# Tuning a minibinder against a DUF4248 protein

The target was a DUF4248 domain-containing protein, or possibly one domain of it, from a Bacteroidaceae bacterium.

Target sequence: MNRNYQFQQVVFSVPDGFKVRMYGKAELALLYFPQAANSVNARRMLMRMLVRCKECYRMLCSMGYQRGLHTFTPMMVACIVHYCGVPPD

Starting 92-residue minibinder: NEEEEEEEEDEDLADLIEEHEVSFDTVFYQVRQEAKGNKRIKKIVKKYQKKFAKYMRQAKETKDTDPKKTRKLLAIIEKLGKELKAEVKAAQ

Computed backbone of the complex, before any changes:
């Protein structure tokens, strides 16, 4: 079962098992890439993933994302999970 | 607080170039939505597209031979994005 998060005209669908809240960029990156050697590597891997999904990246930017941000708002997190899927576990 | 600086020790320069390119494309998209036939903004966008293309080409050309120059060119591109937004806001 999924929860819906609405931003403007777009709806992000996120599985109930994933908690949508504010995450640190490094925190979220390590969830997606637990095999990364360190948080810098994990953040690089996360950003590569996000940049290569242009729809996700554009949406994040419309929510206020900039390269220097170290945290994602709950709506940004919902967007990421919607486009990229839940982090592996 | 965004005082946490970016550590570039392990960055892949190709990934960095791609991120700057997509980021600037996003800015162009947003500005074009605001233009809605505004001729002043269209002129501004055309000017910045030419500047962006020039610096992005140079950044891609130097990626393998002069990475330090590539990083300087990407900083210029980032500044251009901020200047574009400011100039468009001033033209409203």
């Amino acid at each position: 079962m999924n929860r819906n998060y609405q931003f403007q005209q777009v709806v992000f669908s996120v599985p109930d098992g994933f908690k949508v809240r504010m995450y640190g960029k490094a925190e979220l990156a390590l969830l997606y890439f637990p095999q990364a050697a360190n948080s810098v590597n994990a953040r690089r891997m996360l950003m590569r993933m996000l940049v290569r999904c242009k729809e996700c990246y554009r949406m994040l930017c419309s929510m206020g994302y900039q390269r220097g941000l170290h945290t994602f708002t709950p709506m940004m997190v919902a967007c990421i999970v919607h486009y990229c899927g839940v982090p592996p576990d | 607080n965004e005082e946490e600086e970016e550590e570039e020790e392990d960055e892949d320069l190709a990934d960095l170039i791609e991120e700057h390119e997509v980021s600037f494309d996003t800015v162009f998209y947003q500005v074009r939505q605001e233009a809605k036939g505004n001729k002043r903004i269209k002129k501004i966008v055309k000017k910045y597209q030419k500047k962006f293309a020039k610096y992005m080409r140079q950044a891609k050309e130097t990626k393998d031979t002069d990475p330090k120059k590539t990083r300087k060119l990407l900083a210029i591109i980032e500044k251009l994005g901020k200047e574009l937004k400011a100039e468009v806001k001033a033209a409203q």

No experiments informed this work: all structures and effects on binding were computed.

The binder laid its first helix across a largely helical, arginine-rich face of the target. Its Asp12 rested on target Arg44, while its Asp15, Glu18 and Glu19 formed salt bridges with target Arg48, Arg52 and Arg67. Further along, binder Val22, Ser23 and Thr26 met a patch containing target Val51, Tyr57 and Cys61. Each round mutated the best design so far, called the parent, and was judged against it.

## Round 1: Positions 23, 26 and 30

Mutating serine 23 to asparagine, threonine 26 to serine and glutamine 30 to valine was predicted to strengthen binding. Asn23 still lay against target Tyr57, and Ser26 against target Arg58 and Cys61. Val30 only grazed target Ser62, while Glu78, on the binder's third helix, gained a salt bridge to target Arg67. That bridge may have helped, but no single mutation could be credited. All three were carried forward.

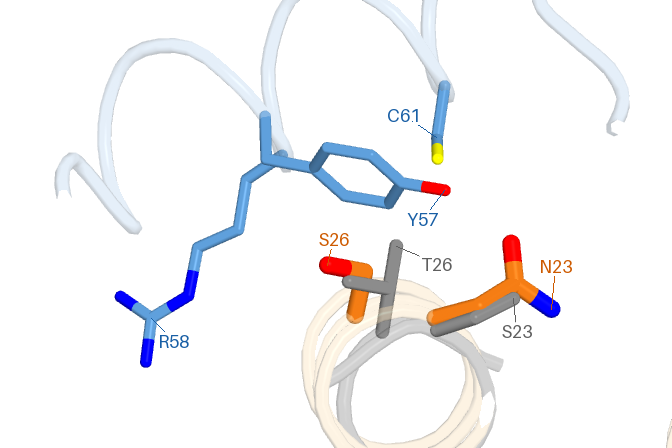
Threonine 26 to serine and serine 23 to asparagine, with old side chains gray, new ones orange, and target Tyr57, Arg58 and Cys61 blue. In every panel, a dashed line is a polar contact in that particular model; the text goes by what most predictions agree on, which may be fewer bonds.

## Round 2: Positions 12 and 23

Aspartate 12 to glycine, together with asparagine 23 to serine, was predicted to be harmful. In the parent, Asp12 had brushed target Arg44 and Asn23 had rested on target Tyr57; the variant could not be placed reliably. Glycine tends to loosen helices and serine offers less surface, so either might have contributed. The parent stayed.

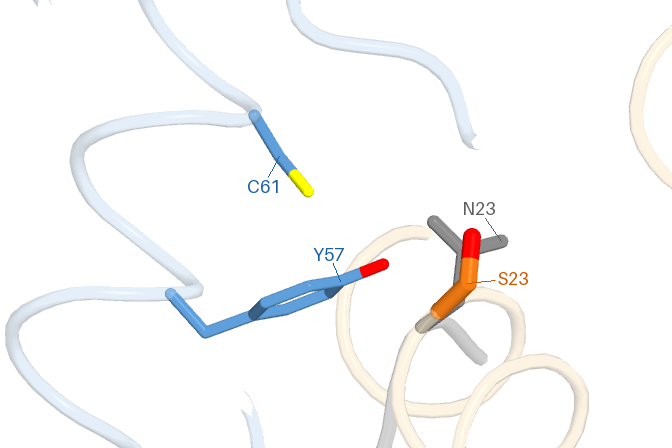
Asparagine 23 to serine, with target Tyr57 and Cys61.

## Round 3: Position 43

Lysine 43 to alanine was predicted to be advantageous. Neither side chain, on the binder's second helix, touched the target consistently, so contacts did not explain the gain. Ala43 joined the parent.

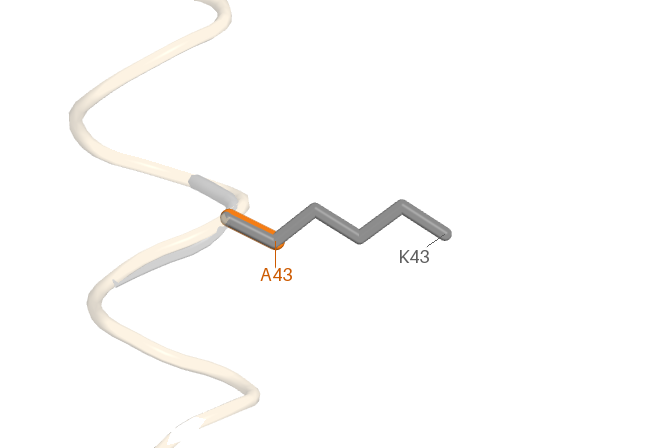
Lysine 43 to alanine, with the old binder laid onto the new pose and no target residue close enough to draw.

## Round 4: Position 18

Changing glutamate 18 to histidine was predicted to weaken binding greatly. Glu18 had leaned on target Val51 and paired with target Arg52, whereas the variant had no dependable pose. A mostly neutral ring probably could not replace that charge pairing, and the mutation was dropped.

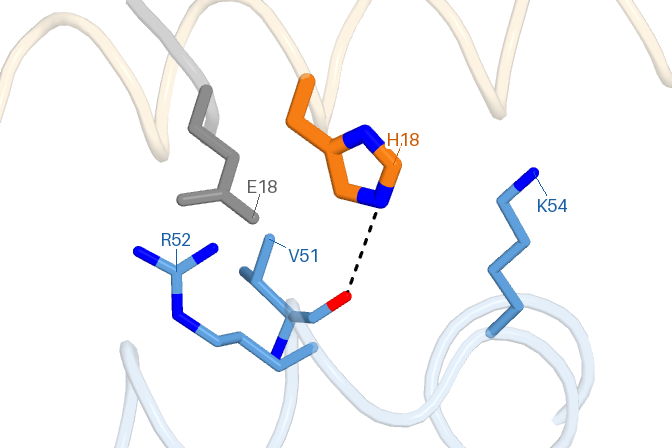
Glutamate 18 to histidine, with target Val51, Arg52 and Lys54.

## Round 5: Positions 15 and 26

Aspartate 15 to glutamate, combined with serine 26 to alanine, was predicted to be damaging. Asp15 had bridged target Arg48 and Arg52, but the longer Glu15 held only Arg48. Ala26 kept serine's contacts with target Tyr57, Arg58 and Cys61. Elsewhere, binder Asp25 gained a salt bridge to target Arg58, and binder Val22 left target Lys54. The lost Arg52 bridge was a plausible cause, though neither mutation was tested alone. Both were discarded.

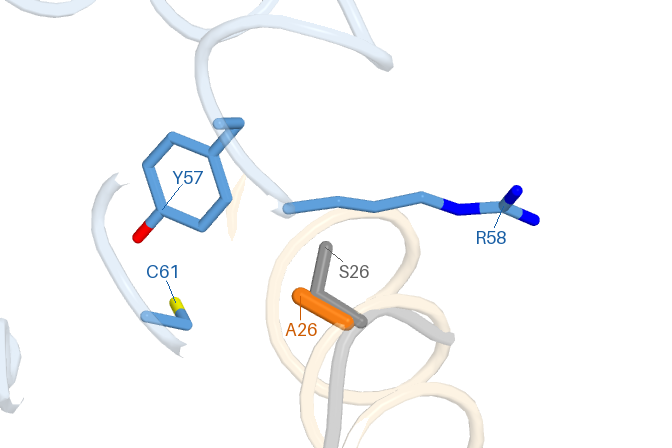
Serine 26 to alanine, with target Tyr57, Arg58 and Cys61.

## Round 6: Positions 7, 18 and 19

Glutamate 7 to alanine, glutamate 18 to glutamine and glutamate 19 to arginine were together predicted to be very harmful. Glu7 had made no lasting contact, but Glu18 and Glu19 had paired with target Arg52 and Arg67. No trustworthy pose emerged. Removing three negative charges and adding a positive one likely suited this arginine-rich face poorly. The parent was retained.

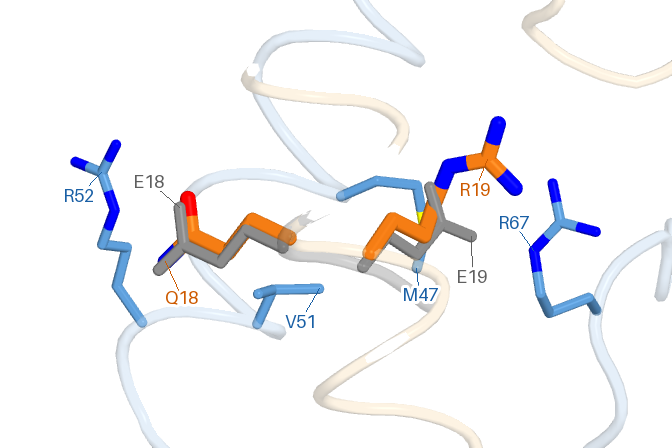
Glutamate 19 to arginine and glutamate 18 to glutamine, laid onto the parent's pose, with target Met47, Val51, Arg52 and Arg67.

## Round 7: Position 23

Asparagine 23 to histidine was predicted to be helpful. Asn23 had hydrogen-bonded to target Tyr57 and lain against both it and Arg67. His23 preserved all of this and also reached Gln66 in the target's loop. Its ring apparently covered more surface while still offering a hydrogen-bonding group. This variant became the parent.

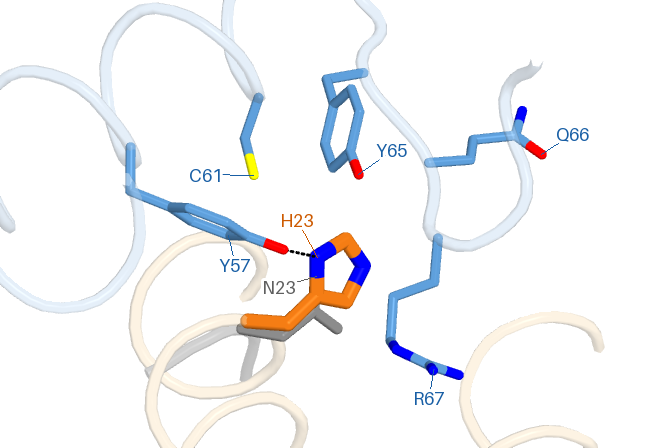
Asparagine 23 to histidine, with target Tyr57, Cys61, Tyr65, Gln66 and Arg67.

## Round 8: Positions 24 and 29

Stronger binding was predicted for phenylalanine 24 to threonine plus tyrosine 29 to tryptophan. Position 24 had no stable target contact before or after. Tyr29 had lain against target Arg58, and Trp29 extended to Met59 as well. A broad ring suits an arginine's flat end and a nonpolar methionine, making tryptophan the likelier contributor, though it was not isolated. Both mutations were kept.

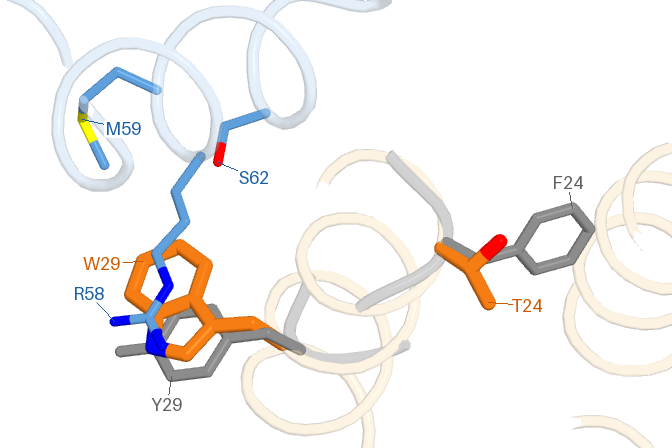
Tyrosine 29 to tryptophan and phenylalanine 24 to threonine, with target Arg58, Met59 and Ser62.

## Round 9: Positions 3 and 10

Glutamate 3 to alanine with aspartate 10 to glutamate was predicted to be harmless. Both sat early in the first helix, and neither engaged the target steadily in either form. With no clear gain, the parent stood.

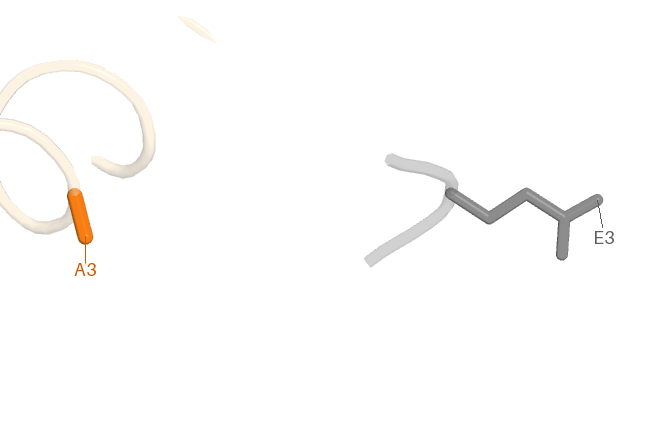
Glutamate 3 to alanine, with the old binder laid onto the new pose and no target residue close enough to draw.

## Round 10: Position 10

On its own, aspartate 10 to glutamate was predicted to be tolerated, leaving binding about level. The longer side chain kept its charge and still found no regular partner on the target. It was not adopted.

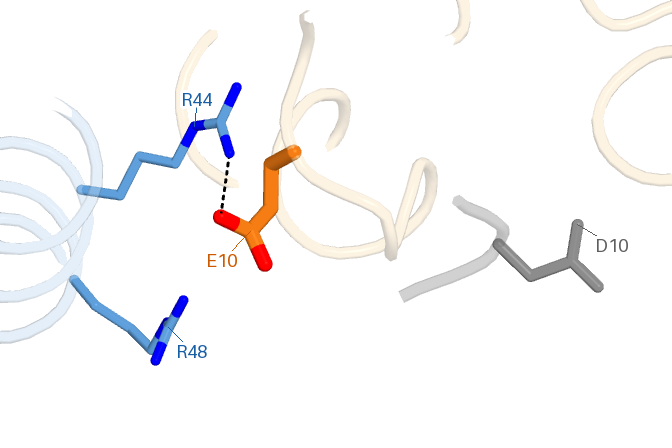
Aspartate 10 to glutamate, with the old binder laid onto the new pose, beside target Arg44 and Arg48.

## Round 11: Position 8

Glutamate 8 to aspartate was predicted to leave binding essentially unchanged. Neither residue held on to the target. Binder Glu18 gained packing against target Arg52, without evident benefit, and the parent remained.

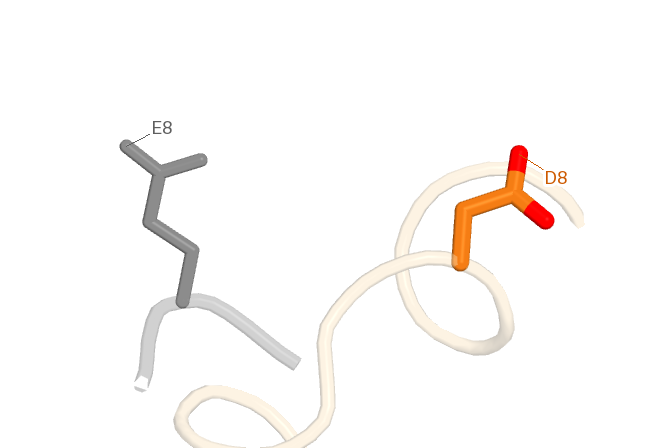
Glutamate 8 to aspartate, with the old binder laid onto the new pose and no target residue close enough to draw.

## Round 12: Position 30

Valine 30 to threonine was predicted to be highly damaging. By now Val30 nestled against target Cys61 and Ser62, but Thr30 held neither. Binder His23 also lost target Gln66 and Arg67, and binder Ser26 lost target Tyr57. Threonine resembles valine with a hydroxyl replacing a methyl, which suggested that this spot needed nonpolar surface. Valine was retained.

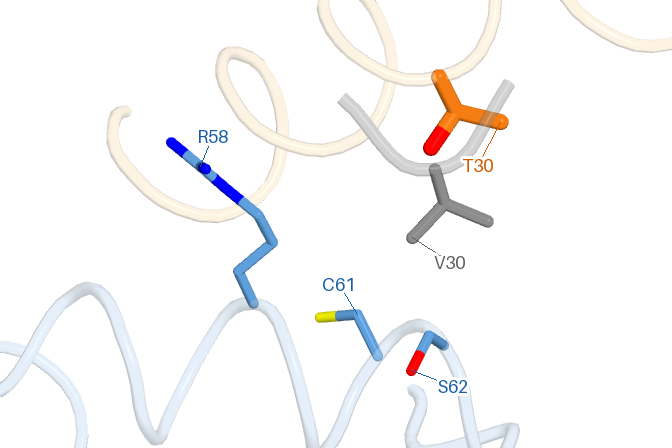
Valine 30 to threonine, with target Arg58, Cys61 and Ser62.

## Round 13: Position 22

Much weaker binding was predicted for valine 22 to alanine. Ala22 still touched target Val51 and Tyr57, but the binder shifted. Its Asp15 and Glu18 picked up arginine contacts, while its His20 and His23 lost hydrogen bonds to target Arg67 and Tyr57, respectively. Valine's bulk probably seated the helix so that those bonds could form. The parent was kept.

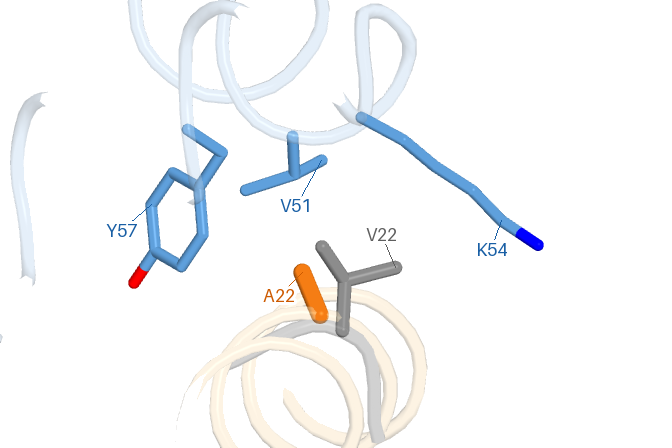
Valine 22 to alanine, with target Val51, Lys54 and Tyr57.

## Round 14: Positions 10 and 72

Aspartate 10 to glutamate alongside lysine 72 to arginine was predicted to be harmless but no improvement. Both preserved charge, and neither position, on the binder's first and third helices, made persistent target contact. Neither mutation went forward.

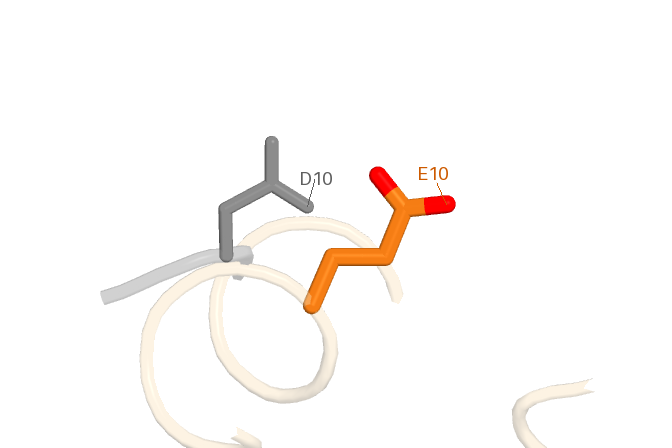
Aspartate 10 to glutamate, with no target residue close enough to draw.

## Round 15: Position 19

Glutamate 19 to valine was predicted to weaken binding sharply. Val19 still touched target Val51 but could not reproduce the salt bridge to target Arg67, and binder Glu18 slipped off Val51. Nonpolar contact seemed a poor substitute for negative charge here, so glutamate stayed.

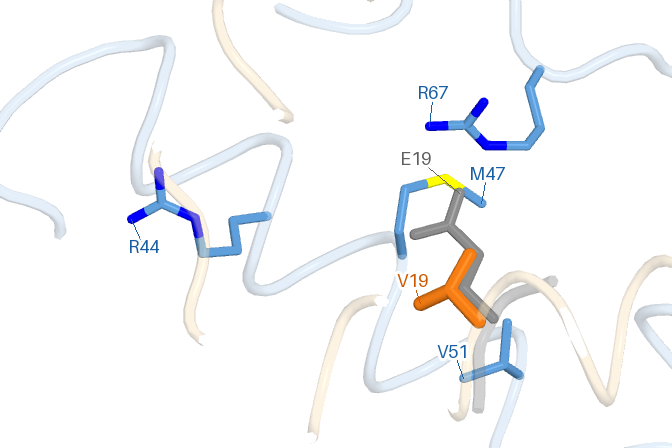
Glutamate 19 to valine, with target Arg44, Met47, Val51 and Arg67.

## Round 16: Position 78

Glutamate 78 to leucine was predicted to be harmful. Leu78 rested on target Arg67 instead of forming a salt bridge. The pose moved, costing binder His20 its hydrogen bond to Arg67 and binder His23 its contact with target Gln66. The charge pair may have steadied this target loop. The mutation was rejected.

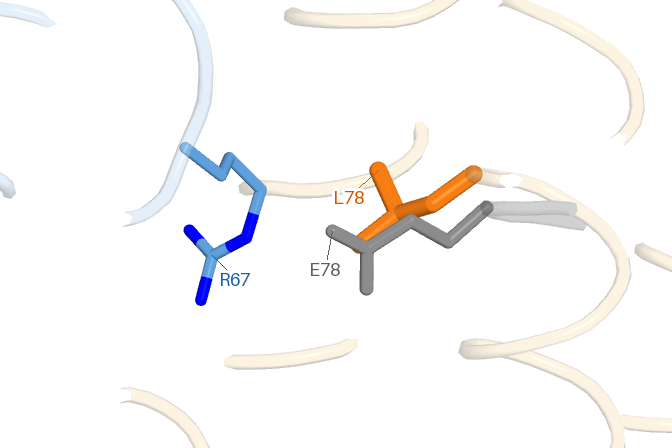
Glutamate 78 to leucine, with target Arg67.

## The best design

The round 8 design was the best overall, with a confidently modelled interface and much stronger predicted binding than the start. It carried His23, Thr24, Ser26, Trp29, Val30 and Ala43.

Final sequence: NEEEEEEEEDEDLADLIEEHEVHTDSVFWVVRQEAKGNKRIKAIVKKYQKKFAKYMRQAKETKDTDPKKTRKLLAIIEKLGKELKAEVKAAQ

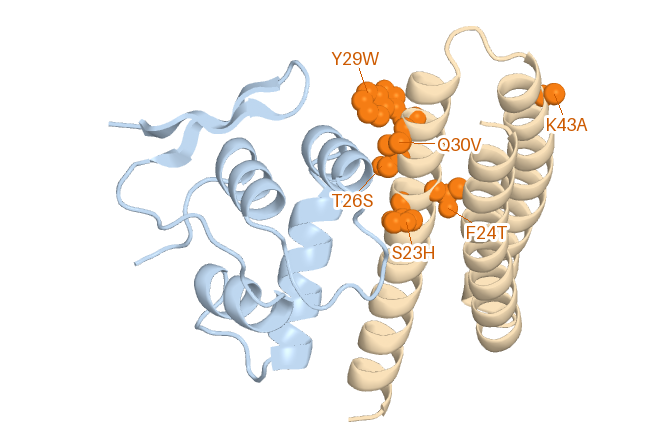
The final complex, with the target pale blue, the binder pale orange and side chains that differ from the start as orange spheres.

## What this target wants

The predictions favored acidic side chains facing the target's arginines: binder Asp12 at Arg44, Asp15 at Arg48, Glu18 at Arg52, and both Glu19 and Glu78 at Arg67. The evidence was clearest at positions 18, 19 and 78, which were each mutated alone.

They also favored nonpolar valines at binder position 22, against target Val51 and Tyr57, and at position 30, against target Cys61 and Ser62. Binder His23 supplied a hydrogen-bonding ring between target Tyr57 and the Tyr65–Arg67 loop, while binder His20 bonded to Arg67. A small serine at 26 and a large tryptophan at 29 completed the modelled interface, although their individual value was unresolved.

Conservative swaps at binder positions 8, 10 and 72 mattered little. The predictions argued against removing the interface's negative charges, shrinking Val22 or making position 30 polar.